The binder covers a largely hydrophobic face of a MULE transposase domain-containing protein from Malvoideae, made up of several β-strands and the loops and helices that border them. It is a 70-residue minibinder, with three helices and a short strand that pairs with the exposed edge of the target's sheet. All structures and outcomes described here are predictions from computation, and none has been measured in the laboratory.

Target sequence: MTVQKVTPNSPPHFKRFYVCFDSLKKGWKEGCRPILRLDGCFLKGPFKSELLSAVGRDANNQMYPVAWAIVEVECTDSWAWFLNLLAPDLNLEDGFGFTIISDQQKGLEIAINDVLPRVEHRNCARHVFANWIGRKKAKSYEFDF

Starting binder: MTIEERNELAAVLSFLFIAIKNGDSEEYIEQLKELVIETAKKYSFDEVLKVFKIIIKLLEEGDYRLVVVN

This is the structural model for those sequences.
Amino acid sequence: MTVQKVTPNSPPHFKRFYVCFDSLKKGWKEGCRPILRLDGCFLKGPFKSELLSAVGRDANNQMYPVAWAIVEVECTDSWAWFLNLLAPDLNLEDGFGFTIISDQQKGLEIAINDVLPRVEHRNCARHVFANWIGRKKAKSYEFDF
Amino acid sequence: MTIEERNELAAVLSFLFIAIKNGDSEEYIEQLKELVIETAKKYSFDEVLKVFKIIIKLLEEGDYRLVVVN
Repeated sequence: MTVQKVTPNSPPHFKRFYVCFDSLKKGWKEGCRPILRLDGCFLKGPFKSELLSAVGRDANNQMYPVAWAIVEVECTDSWAWFLNLLAPDLNLEDGFGFTIISDQQKGLEIAINDVLPRVEHRNCARHVFANWIGRKKAKSYEFDF
Repeated sequence: MTIEERNELAAVLSFLFIAIKNGDSEEYIEQLKELVIETAKKYSFDEVLKVFKIIIKLLEEGDYRLVVVN
């Protein structure tokens, strides 16, 4: 097969991929706090793509990856698609009893309200602040920034 | 290697190995290979190998839910 697949006449398209390993979701349900951080980042590669991540925190407050997706663009539709897959994997139902932490990604709040209307959603004012504190619990203090 | 960097590398490696395991198209597998190379090129061989072993262990420990939309 060829190493290069760029053609001038290729239609605009992409694949969306979602993966959740059984061992990770079982570990999250059994040992992690009921808190998830949702994050997106741009991937460098031969096609435009973004990585969506759901990351938990274990009993030692260490980051615990749960599920990933690669999408063409970070937007409300991509996040809603991701959450519709994540919720049954983690038994989130309508979100009651769980907390989602994210930065202020455009469209993510809409997707959360649509898919997980009962979840407690906290916007971290800054990624830097979230990393600097490393604390949980006083999620309200992050709103003051 | 930060945890965020490890998370990113783990994700792209996972998708590549699952695509290979499932016999996905050569075109798609080559795209994932290039993505992995770009993501991994700033890390040492030992750092990449550690993440690789984690992904292999996850694939051996059980199943996974994969959803693909064209």

Each round mutates the baseline, the best design so far, and is compared with it.

The first round combines E4D, N7G and E26R, and computed binding goes down. In the binder's first helix, N7 hydrogen-bonds to target S53 and W68, whereas glycine only grazes L51 and W68. The new D4 also sits near the like-charged target D39, while binder position 26 makes no lasting contact either way. Lost hydrogen bonds and charge repulsion are both plausible causes.

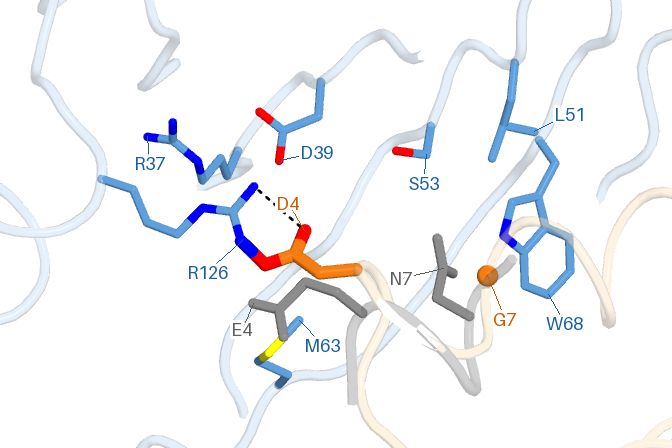
N7G and E4D near target D39, S53 and W68, with old side chains in gray, new ones in orange and target residues in blue. Each close-up shows one of several predicted models, with close polar atoms joined by dashes; the description keeps to bonds found in a majority of the models.

L35I, in the second helix, outperforms the starting design in silico and becomes the baseline. Both side chains rest against target L43, and binder I18 loses its contact with target V19. The branched isoleucine may fit better, but the contacts do not explain the gain.

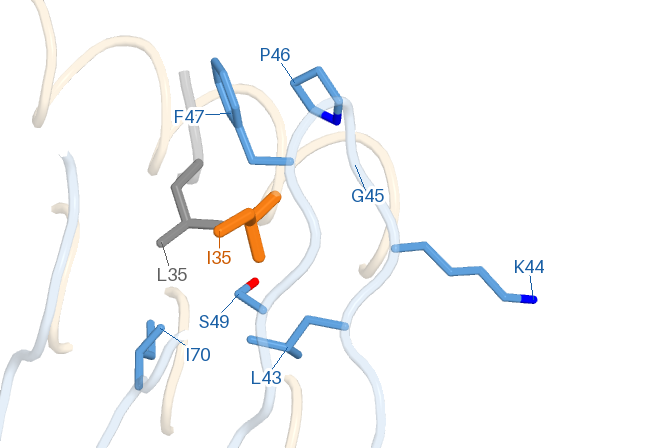
L35I beside target L43, G45, P46 and F47.

With N7L, L59F and Y64N, the design scores far below the baseline. Leucine at binder position 7 trades the hydrogen bonds to target S53 and W68 for contact with P65. On the binder's strand, N64 keeps target F21 and bonds to the D22 backbone, but gives up M1 and V19. Binder position 59 meets target F21 as before. The damage cannot be assigned to one mutation.

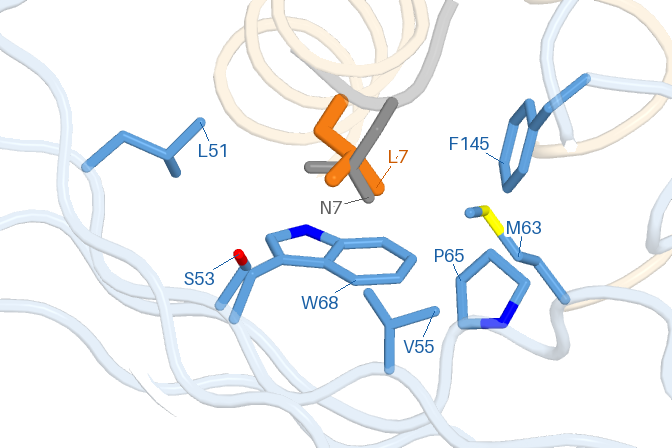
N7L among target S53, P65 and W68.

A10G alone sends computed binding sharply down. The methyl group of binder A10 lies against target W68, and glycine leaves nothing in its place. Glycine also tends to destabilize helices, so the cost may come from both packing and folding.

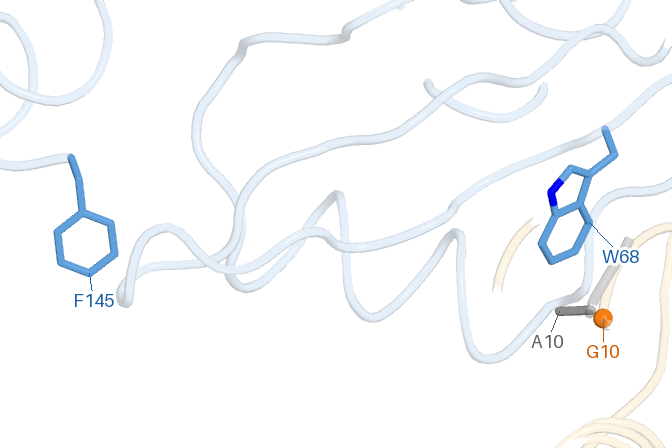
A10G next to target W68 and F145.

The variant carrying N7W, L32S and R65I underperforms badly in silico, and no reliable binding mode emerges. In the baseline, binder N7 bonds to target S53 and W68, L32 touches target F17, and R65 forms a salt bridge with target D89 and a hydrogen bond to the L85 backbone. None of the replacements is suited to the same job, though their separate costs are unknown.

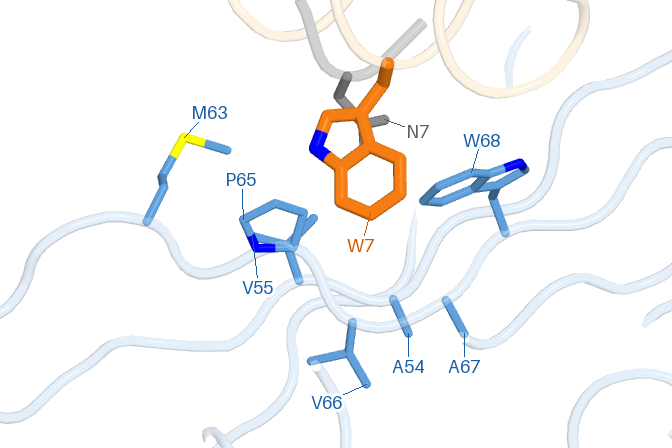
N7W near target V55, P65 and W68.

N7L returns alongside E27Y and Q31E, and the result scores well below the baseline. The binder shifts, with L7 lying on target P65 and F145 and binder A10 leaving target W68. In the second helix, E31 loses the glutamine's contacts with target F14 and F47, and Y27 only brushes target P12. Every replacement of N7 has accompanied a decline, which suggests that its hydrogen bonds position the helix, although it is never mutated alone.

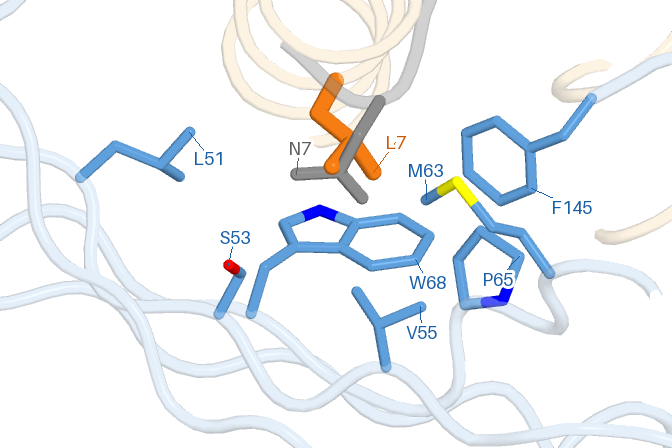
N7L with target S53, P65, W68 and F145.

Computed binding falls steeply with L58R, and the model can no longer place the binder with confidence. L58, in the third helix, sits against target F21 and L24. A long, charged side chain is probably a poor match for this nonpolar patch.

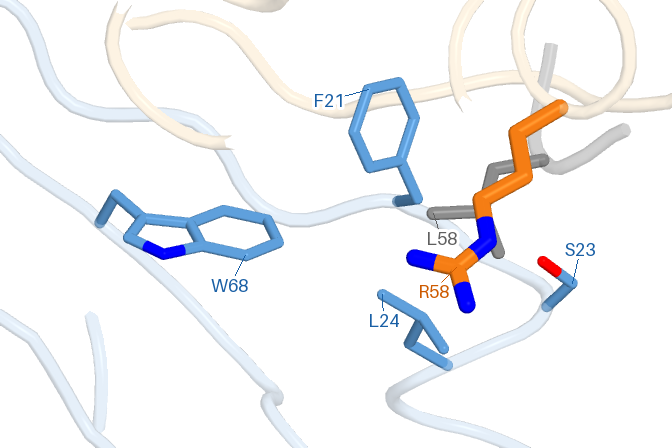
L58R facing target F21, S23 and L24.

Together, K21R, L32S and Y64F underperform by a wide margin in silico. Binder position 21 stays clear of the target, and F64 retains the tyrosine's contacts with target M1, V19 and F21. Serine at position 32, however, loses target F17, and binder K42 now lies near the like-charged target K44. The missing leucine is a reasonable suspect, since it may also support the binder's core, but it is not tested separately.

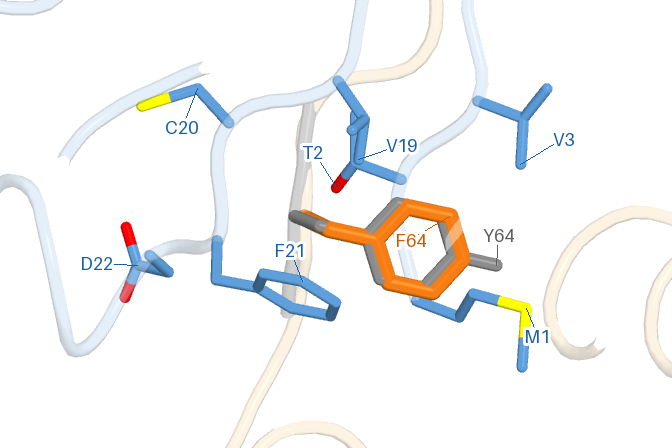
Y64F beside target M1, V19 and F21.

E38R, in the second helix, scores below the baseline. Arginine touches target K44 and G45 just as glutamate does. A positive charge beside the lysine may be unfavorable, but the unchanged contacts leave the cause open.

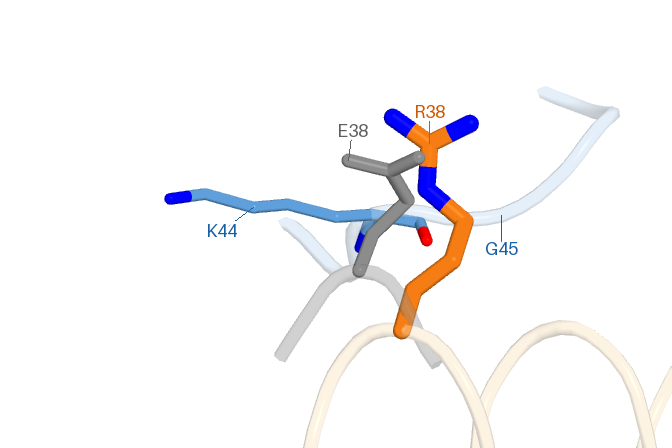
E38R alongside target K44 and G45.

Computed binding goes up with I3F, V67I and V68A, and all three enter the baseline. Where binder I3 touches target M63 and I133, the phenylalanine spreads across V55, M63, P65 and F145, a nonpolar cluster well suited to a ring. On the binder's strand, I67 keeps the backbone pairing with target Y18 and the packing on Y18 and L85, but loses Q4. Binder A68 keeps target F17 and adds K15, while losing a backbone bond to V6. The broader contact of F3 is an attractive explanation, though the gain belongs to the set.

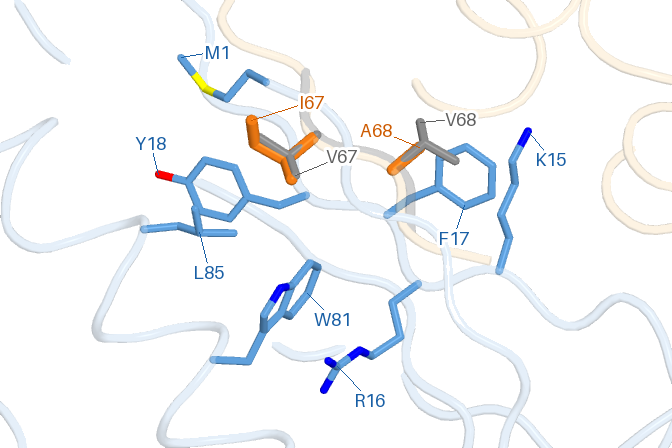
V67I and V68A along target K15, F17, Y18 and L85.

E38R is tried again, now with G62T and L66Y, and the trio outperforms the baseline in silico and is carried forward. This time binder R38 hydrogen-bonds to the backbone of target K44 and G45. In the loop before the binder's strand, T62 touches target F21 and S23 and bonds to the S23 backbone, where glycine had no steady partner. Binder Y66 settles on target F17, which leucine only skimmed. The gain comes despite a lost salt bridge between binder D24 and target K15. Since E38R alone was detrimental, either its companions outweigh it or the altered context lets it bond more usefully.

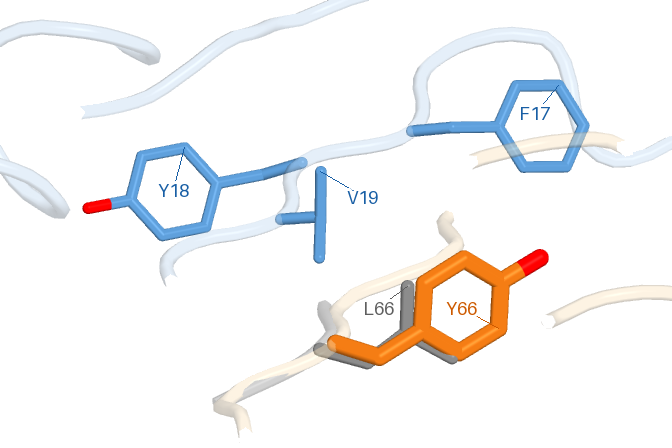
L66Y over target F17, Y18 and V19.

E8K, A11G and I67V leave computed binding essentially unchanged, so the baseline stands. Binder K8 keeps the glutamate's contacts with target C41, L43 and L51 and adds a hydrogen bond to the F42 backbone. G11 largely withdraws from target L51 and W68, while V67 makes the same contacts as isoleucine. A gain and a loss may be cancelling.

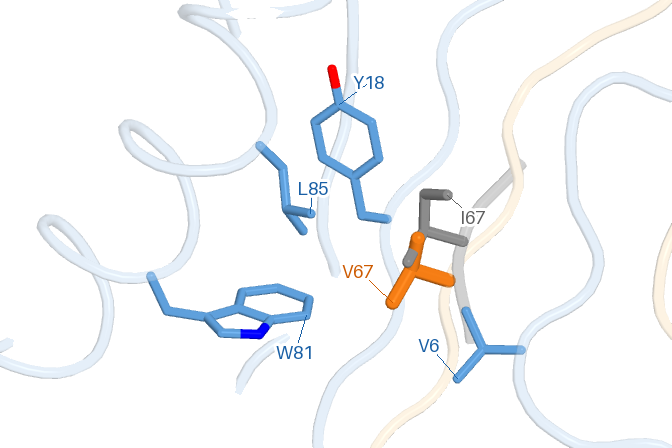
I67V against target Y18, W81 and L85.

Q31T scores level with the baseline and is not kept. The shorter threonine still meets target P46 but no longer reaches F47, which suggests that this contact contributes little.

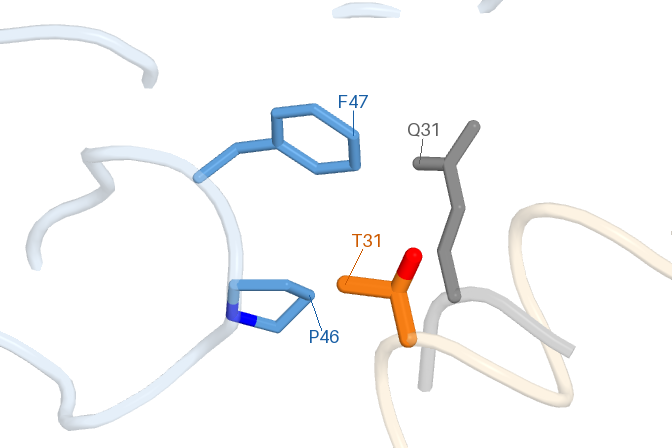
Q31T near target P46 and F47.

E27R underperforms in silico. The arginine packs against target H13 and hydrogen-bonds to it, where glutamate hardly made contact. Meanwhile binder F15 loses target Y18, V19 and W68, so a bond at the rim may have come at the expense of central packing.

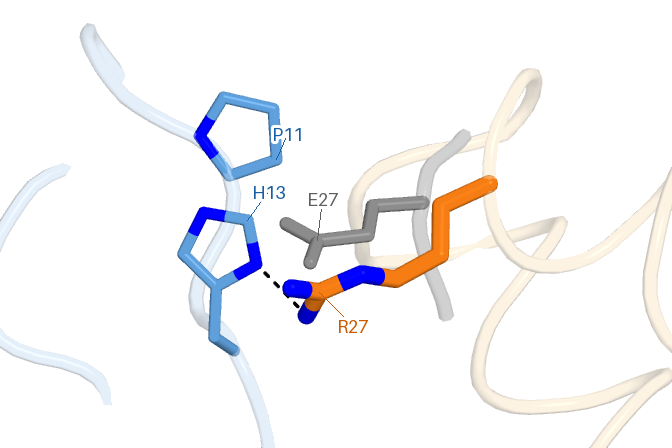
E27R beside target P11 and H13.

Under F3I, E8D and L58Y, computed binding drops a long way. Binder I3 only grazes target M63, giving up the cluster that phenylalanine covered. The shorter D8 retains target L51 but not C41 or L43, and Y58 retains target F21 but not L24 or F143. Binder N7 also loses its bond to target S53. With packing thinner at all three sites, no single culprit can be named.

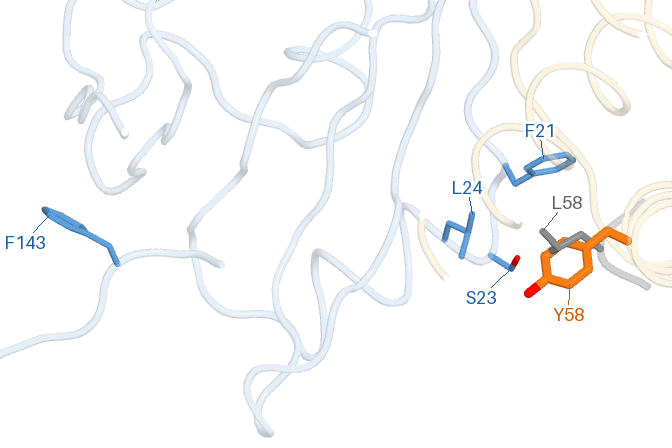
L58Y among target F21, L24 and F143.

The combination of E8D, F15E and L58K scores far below the baseline and yields no dependable complex. Binder F15 normally nestles among target F17, Y18, V19, W68, A69 and I70, and L58 covers target F21, L24 and F143. Putting charges into both nonpolar sites is probably very costly, and the shortened side chain at position 8 may add to the loss.

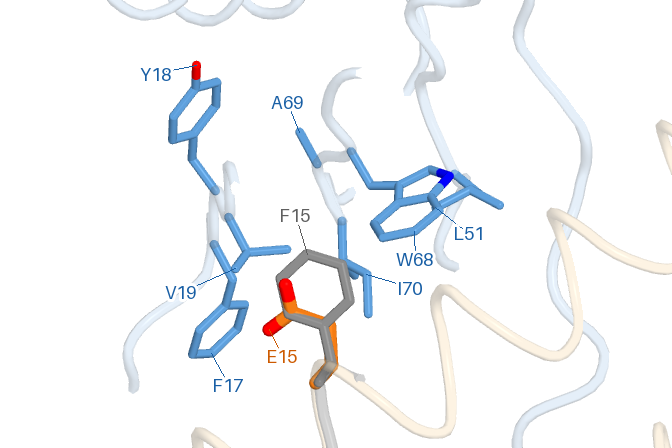
F15E, laid onto the baseline's pose, among target F17, V19, W68 and I70.

E4W, E8F and R38D perform on a par with the baseline in silico and are not adopted. Binder W4 reaches target R37, D39, V55 and M63, and F8 covers the same C41, L43 and L51 as glutamate. Binder D38 replaces the arginine's backbone hydrogen bonds with a salt bridge to target K44. Binder E34, I35 and Y66 lose target P46, G45 and F17 respectively, which may offset the new contacts.

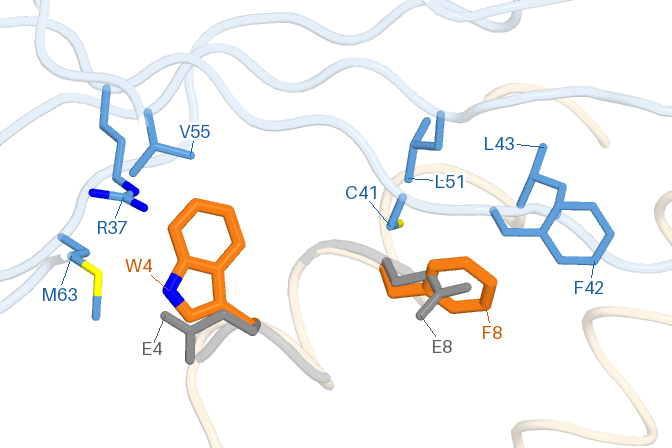
E8F and E4W against target C41, L43, L51, V55 and M63.

The best design overall carries I3F, L35I, E38R, G62T, L66Y, V67I and V68A. It scores far above the starting binder, and its interface is predicted with confidence.

Final binder: MTFEERNELAAVLSFLFIAIKNGDSEEYIEQLKEIVIRTAKKYSFDEVLKVFKIIIKLLEETDYRYIAVN

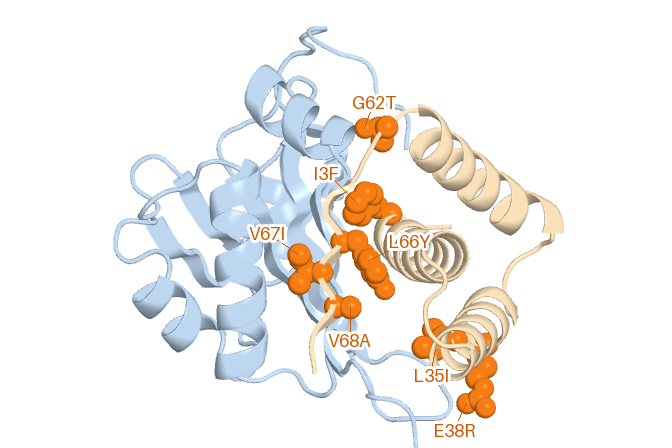
The final complex, with the target in pale blue, the binder in pale orange and side chains that differ from the start as orange spheres.

The predictions favor a binder that covers the target's nonpolar face while pairing its own strand with the backbone of target K15 to D22. The clearest single-mutation evidence supports alanine over glycine at binder position 10, against target W68, isoleucine at 35, against L43, and leucine over arginine at 58, against F21 and L24. Grouped mutations point to phenylalanine at binder position 3 for target V55, M63, P65 and F145, and at 15 for the patch around F17, V19 and W68. They also favor asparagine at 7 for target S53 and W68, and threonine at 62 with tyrosine at 66. Binder L32 and R65 seem worth retaining.

There appears to be more freedom at binder position 31, at 38 depending on context, and at 8, where longer side chains are tolerated but aspartate occurs only in poorly scoring variants. The changes to avoid are charges in the hydrophobic patches, loss of the small contact with target W68, and new bonds at the rim that disturb the packing at the center.